Mutations in a minibinder against a Thermaceae DUF3293 domain

The binder covers a surface of strands and loops on a DUF3293 domain-containing protein from Thermaceae. This surface combines nonpolar side chains with exposed backbone groups and a few charges. The binder is a 63-residue miniprotein that meets it mainly with its own strands. All structures and binding effects described here come from computation, and none is measured in a laboratory.

Target sequence: MRAETLAQAYQTAIYRVAGVAFTLSERPTQEVLFAGQRFAIITAYNPQSKLLSKEENLRRHRQLEREIQTLGLAYTPSLSTSPEGTWAEEGFAVFAIGLEEALALGRKFEQQAVVWGEGRRVFLVWCEAGKLEGFYPQKVPE

Starting binder sequence: MLTAREITEDEARAIVEAHSDGRWVRRRRRGDSVFKLYAPDGSLRLVIIYDRDTGRWVLLEFR

Here is the predicted structure of the unmutated complex.
Amino acid sequence: MRAETLAQAYQTAIYRVAGVAFTLSERPTQEVLFAGQRFAIITAYNPQSKLLSKEENLRRHRQLEREIQTLGLAYTPSLSTSPEGTWAEEGFAVFAIGLEEALALGRKFEQQAVVWGEGRRVFLVWCEAGKLEGFYPQKVPE
Amino acid sequence: MLTAREITEDEARAIVEAHSDGRWVRRRRRGDSVFKLYAPDGSLRLVIIYDRDTGRWVLLEFR
Repeated sequence: MRAETLAQAYQTAIYRVAGVAFTLSERPTQEVLFAGQRFAIITAYNPQSKLLSKEENLRRHRQLEREIQTLGLAYTPSLSTSPEGTWAEEGFAVFAIGLEEALALGRKFEQQAVVWGEGRRVFLVWCEAGKLEGFYPQKVPE
Repeated sequence: MLTAREITEDEARAIVEAHSDGRWVRRRRRGDSVFKLYAPDGSLRLVIIYDRDTGRWVLLEFR
């Protein structure tokens, strides 16, 4: 039950990156994010989906930023939101990151899932088992 | 606003040369290359990525 509710939350979320907003579609779309460049959306907020204070989430957010900088990859702030605006999590879009690297960050920051994309596909990556759930990006208005 | 497009290697070199007075940071990772250009205020302006596995060059522009 919790996993299905979490899957619905991740799947229905709007992922916002520097003026680009998209959702995860089960049906093929004509959209390609970032010219097909590999990327991940990763947050350090609310590990294990347990609400933390804003101060604790900010400390974790800064820690995640430092980890990404150590990888030497390009990144920019991201914001994941529910469609109705009932929750928001700050994170990072990280470019040129491989699946294994994205999974390792998700696990380190105790996330249940991260988003990873390549080419015309976007995936939810479930961190515990490493299971990929495949989707297509659907751009939406900001 | 982030935009992205595939470029050629010749285009990548031309872009780096056209911004030769800019602050570029290069990272090589298992044959991949990431080149980042920062504005004077420290914000990220351009990223050029070479992917060894696909042979593709991609330009990301942050406006």

Each mutant is made from, and compared with, the best design so far, called the template. The starting binder is the first template.

The mutant L2V/V58Q is predicted to bind far worse. In the template, binder L2 on the first strand packs against target F34 and F95 and forms a backbone hydrogen bond with target A18. Binder V58, on the fifth strand, only grazes target F34, A35 and Q37. The mutant has no reliable modelled pose. A shorter side chain at 2 and a polar one at 58 could each disturb this mostly nonpolar patch.

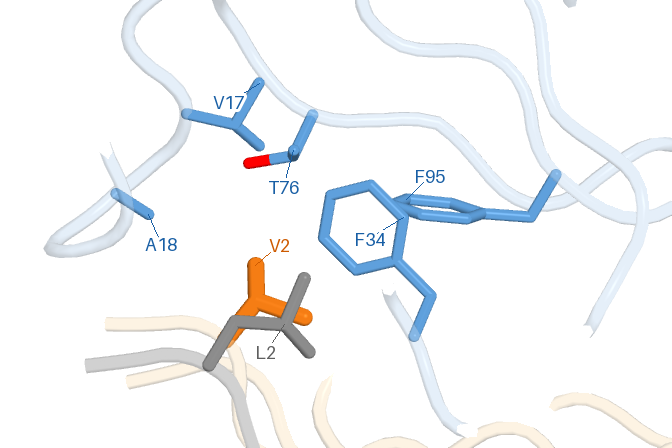
L2V near target A18, F34 and F95, with the old side chain in gray, the new one in orange and target residues in blue. Here and below, any dashes link polar atoms that lie close in one sampled model; the text counts only contacts that most of the models share.

L44Q/V47I is a poorer predicted binder. At binder loop position 44, a slight contact shifts from target A74 and Y75 to Y75 and T76. On the fourth strand, V47 packs against target A74, whereas the larger isoleucine only brushes it. Binder L2 gains contact with target A18, and binder V34 and I49 with A74. However, L2 leaves target F95, binder D32 loses its salt bridge to target R38, and binder K36 loses its hydrogen bond to target G72. This suggests a shifted fit, which either mutation could cause.

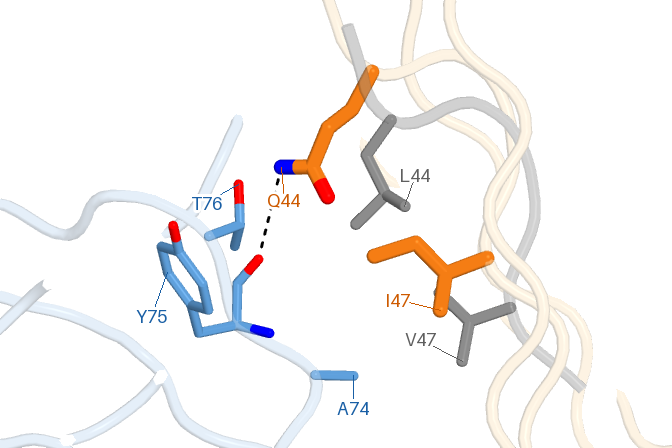
L44Q and V47I beside target A74, Y75 and T76.

R56W/L60A is expected to hurt binding greatly. Both positions lie on the binder's fifth strand, where R56 donates a hydrogen bond to the backbone of target A35 and L60 packs against target F95. Tryptophan is unlikely to reproduce the arginine's bond, and alanine has little reach toward the aromatic ring. No dependable pose emerges to separate the two effects.

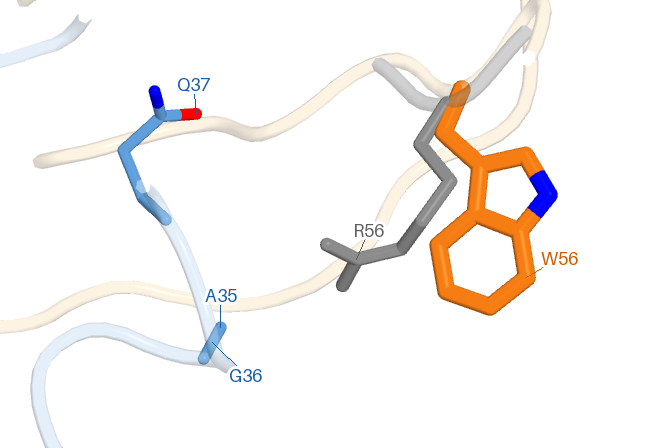
R56W laid onto the template's pose, with target A35, G36 and Q37.

L2V/A4T is expected to be a much weaker binder. Binder L2 and A4 both rest against target F34 from the first strand, and the mutant cannot be placed on the target with confidence. Two side chains that branch close to the backbone may fit this ring poorly. L2V occurs in both this mutant and L2V/V58Q, which casts suspicion on it without isolating its effect.

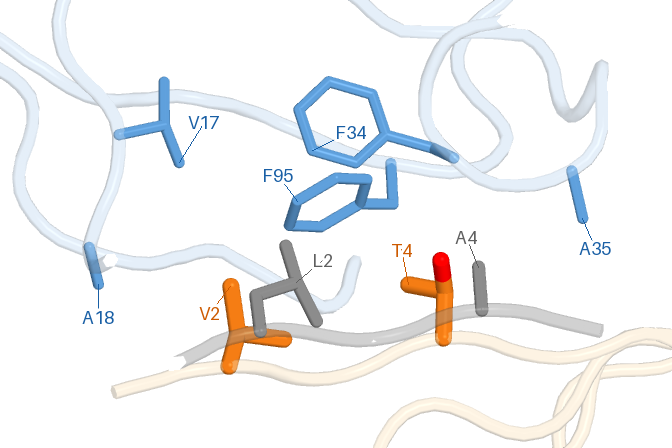
L2V and A4T near target A18, F34, A35 and F95.

V58L alone makes a far poorer predicted binder. The original valine only skims target F34, A35 and Q37, yet leucine leaves no convincing pose. Such light contacts do not explain the size of the loss. The site may lack room for a longer side chain, or the binder's strand may favor valine, and either reading also fits V58Q.

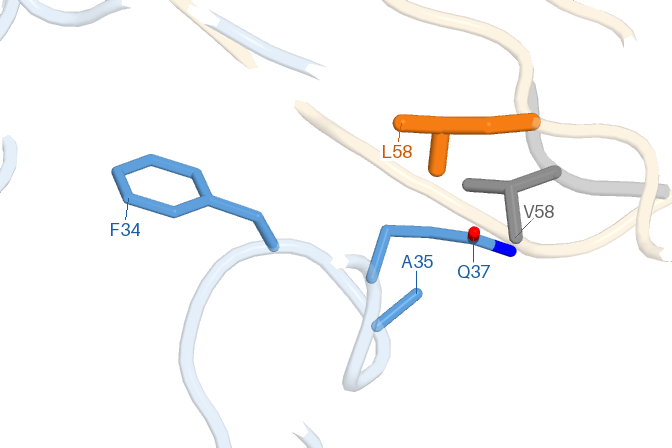
V58L beside target F34, A35 and Q37.

With K36W, the binder is predicted to bind worse. K36, on its third strand, hydrogen bonds to the backbone of target G72 and packs against target A74. Tryptophan packs against both residues but forms no such bond. The rigid ring may suit this shallow surface less well than a slender, flexible chain.

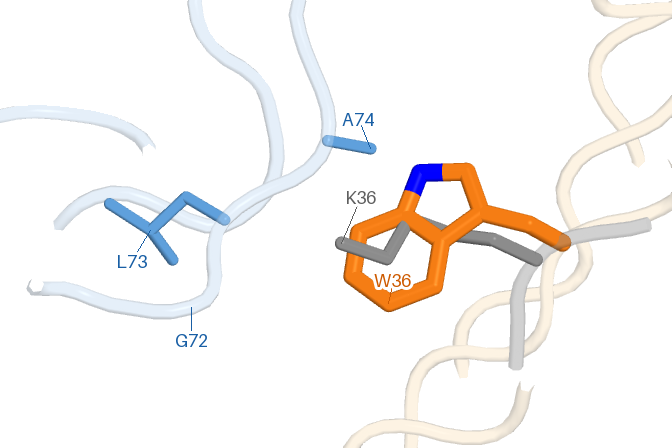
K36W beside target G72, L73 and A74.

E6K/L60E is expected to hurt considerably. Binder E6, on the first strand, has only a glancing contact with target A35, while binder L60 lies against target F95. The mutations reverse one charge and place another beside a nonpolar ring, and no trustworthy pose results. Burying glutamate there would plausibly be costly, but E6K may contribute too.

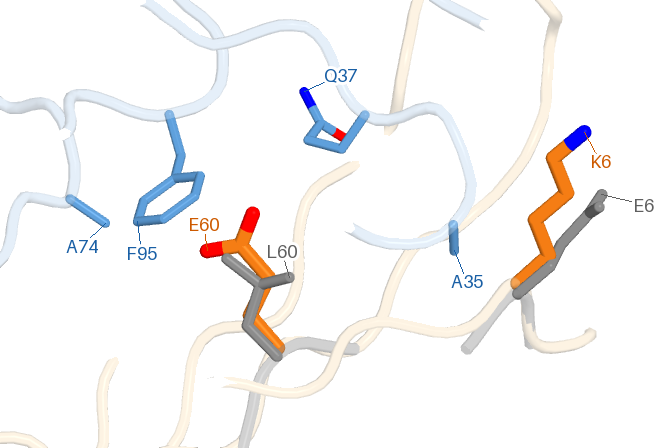
L60E and E6K laid onto the template's pose, with target A35, Q37, A74 and F95.

L44F/L60V is also predicted to bind far worse. It enlarges a binder loop residue that scarcely meets target A74 and Y75, and shortens the leucine against target F95. Again the pose is unresolved. Alanine, glutamate and valine at binder position 60 all accompany large predicted losses, suggesting a need for leucine's length and nonpolar character, although each comes with a second mutation.

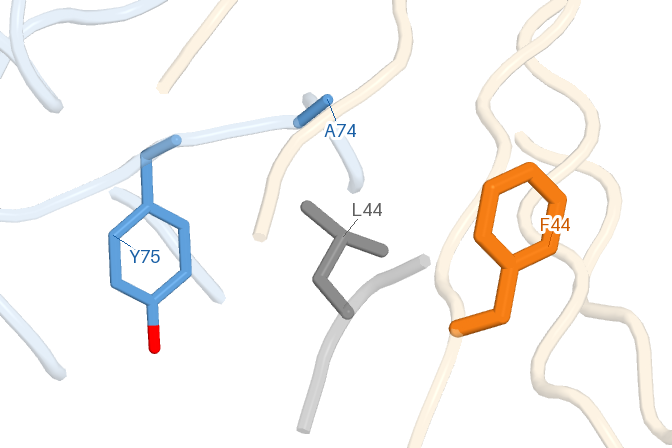
L44F laid onto the template's pose, with target A74 and Y75.

D32V/V34T is a better predicted binder and becomes the template. Both mutations are on the binder's third strand. D32 gives up its salt bridge with target R38 for a valine that lightly touches target A96. V34 grazes target G72, L73, A74 and A96, while threonine keeps only the slight contact with A96. These contacts do not account for the gain. An exposed salt bridge may be worth little, and valine generally suits a strand better than aspartate, but neither mutation is tested alone.

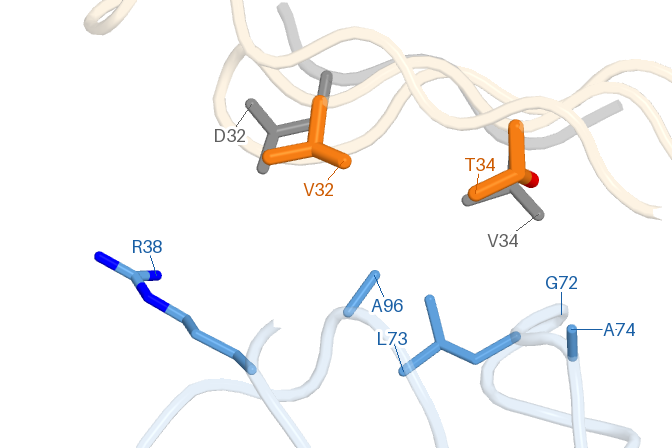
V34T and D32V near target R38, G72, A74 and A96.

H19N leaves predicted binding about the same. The position is in the binder's helix, and neither histidine nor asparagine makes a lasting contact with the target. A neutral outcome is reasonable for a polar exchange away from the interface, and the template is unchanged.

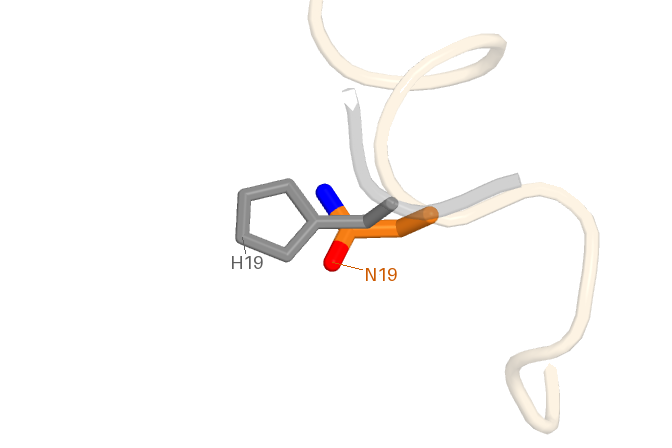
H19N, with no target residue close enough to be drawn.

E6L is expected to be a far weaker binder. Leucine brushes target A35 just as glutamate does, but binder R56 loses its hydrogen bond to the A35 backbone. The glutamate's negative charge may help position that arginine, a role that neither leucine nor the earlier lysine could fill. A residue with little direct contact can thus matter to the predicted interface.

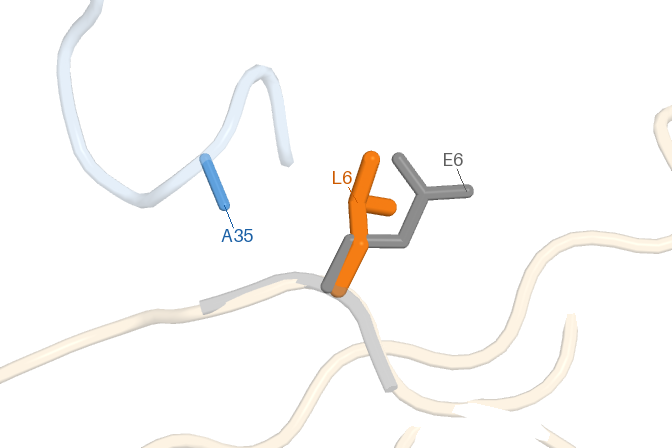
E6L beside target A35.

R56N is expected to hurt. The shorter asparagine has no stable contact with the target, so the hydrogen bond to the backbone of target A35 disappears. Binder V58 now packs against A35, evidently without making up the difference. Arginine's long reach to a backbone carbonyl appears useful here, consistent with the R56W mutant.

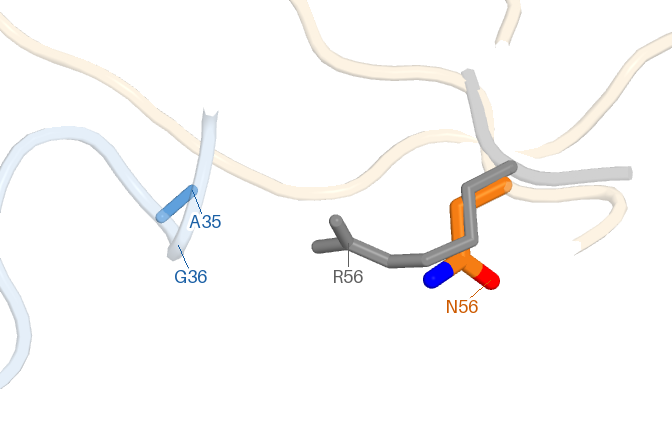
R56N near target A35 and G36.

On its own, A4T is predicted to bind worse. Threonine retains the packing against target F34 and adds a hydrogen bond to the backbone of target A35, while binder F62 loses contact with target F95. The larger side chain may nudge the binder out of its preferred position. An added hydrogen bond does not ensure a predicted gain.

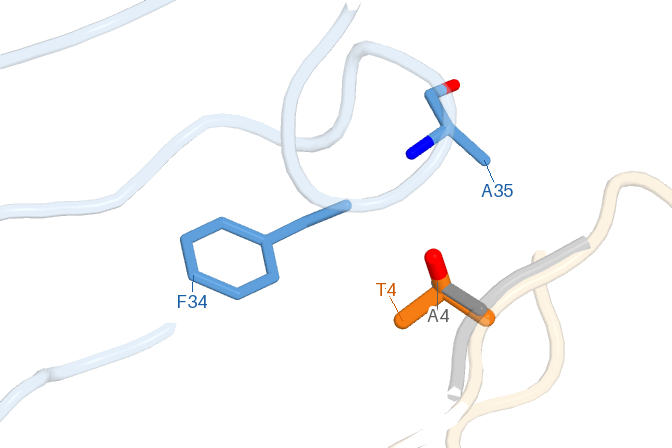
A4T beside target F34 and A35.

R27N is expected to be a stronger binder and is adopted as the template, alongside D32V/V34T. On the binder's second strand, R27 hydrogen bonds to the backbone of target L71 and packs against target G72. Asparagine keeps only the packing, and binder F62 again leaves target F95, so that loss alone is unlikely to explain the A4T result. The contacts give no clear reason for the improvement. Removing one charge from a run of binder arginines may ease repulsion.

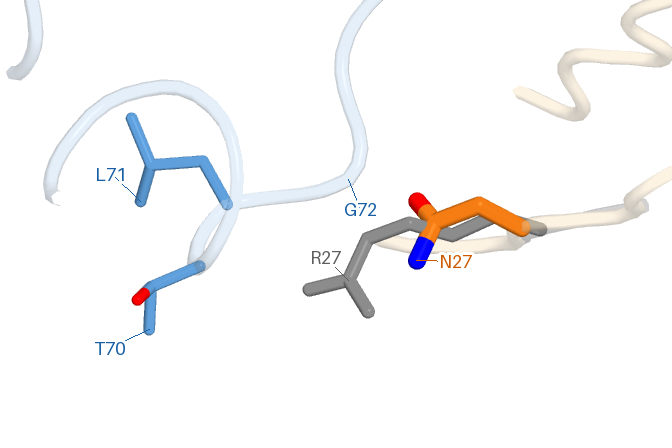
R27N near target T70, L71 and G72.

L2K/R5W is a much poorer predicted binder. Lysine at binder position 2 holds none of leucine's contacts, losing both the packing against target F34 and F95 and the backbone bond with target A18. At position 5, tryptophan grazes target A35 as arginine does. Binder F62 regains target F95, and binder R30 loses target E101. A charge displacing the first strand from its nonpolar patch is the likeliest cause, although R5W is not tested separately.

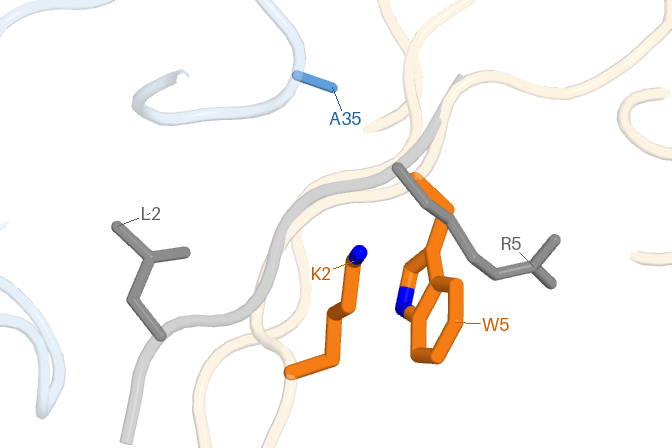
L2K and R5W near target A35, with the old binder laid onto the new pose.

G31S/K36M is expected to help, and both mutations enter the template. Binder loop position 31 makes no persistent target contact as either glycine or serine. Methionine at 36 keeps the packing against target A74 and drops the hydrogen bond to target G72. Binder R29 gains a hydrogen bond to the backbone of target L71 and packs against L73, while binder R30 leaves target E101. Methionine is slender like lysine, which may explain the contrast with tryptophan. Serine could also steady the loop carrying R29, so the credit remains shared.

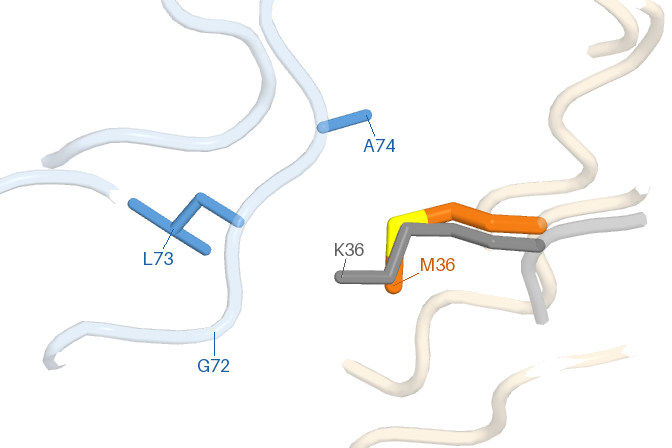
K36M beside target G72, L73 and A74.

D10A/S20P is predicted to bind worse and is not kept. Neither binder position, 10 in the helix or 20 in a loop, holds a target contact before or after. Even so, the interface rearranges. Binder V25 replaces N27 against target G72, N27 moves to target L73, and binder R28 forms a backbone bond with target L71 as R29 loses L71 and L73. Proline's backbone constraint or the lost aspartate may alter the binder's shape enough to shift this edge.

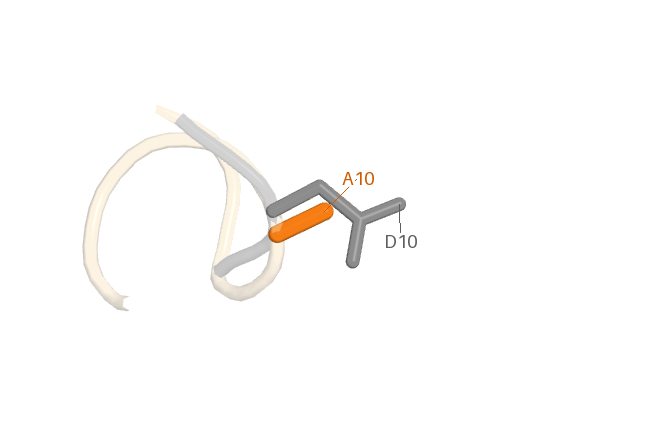
D10A, with no target residue near enough to be drawn.

The best design overall carries R27N/G31S/D32V/V34T/K36M. It is predicted to bind far better than the starting binder, and its interface is modelled with confidence.

Final binder sequence: MLTAREITEDEARAIVEAHSDGRWVRNRRRSVSTFMLYAPDGSLRLVIIYDRDTGRWVLLEFR

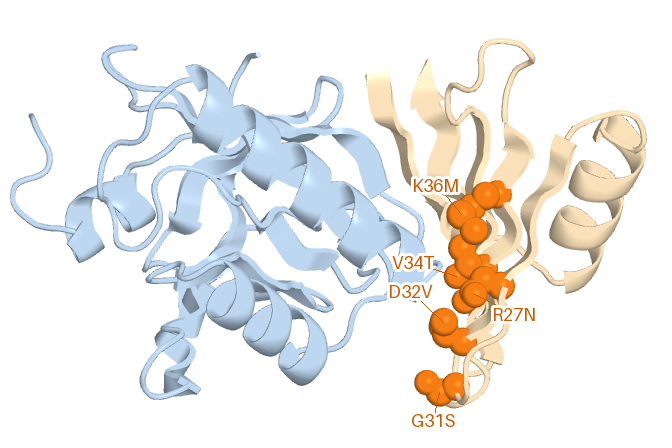
The final complex, with the target in pale blue, the binder in pale orange and side chains that differ from the start as orange spheres.

For this target, the predictions favor close nonpolar packing against F34 and F95. On the binder, that means leucine at 2 and 60, a small alanine at 4 and valine at 58, with the backbone of position 2 bonded to target A18. They also favor arginine at 56 to reach the backbone of target A35, with glutamate retained at 6. Binder M36 and V47 cover target A74, I49 meets target Q37 and A96, and F62 rests on target T76. Binder R29 engages target L71, L73 and E101, beside a compact, neutral N27 against target G72.

The predictions argue against shortened or charged side chains at binder positions 2 and 60, though this evidence comes from paired mutations. They also disfavor larger residues at 4 and 58, tryptophan at 36, and replacement of E6 or R56. The polar contacts originally made by binder R27, D32 and K36 appear dispensable.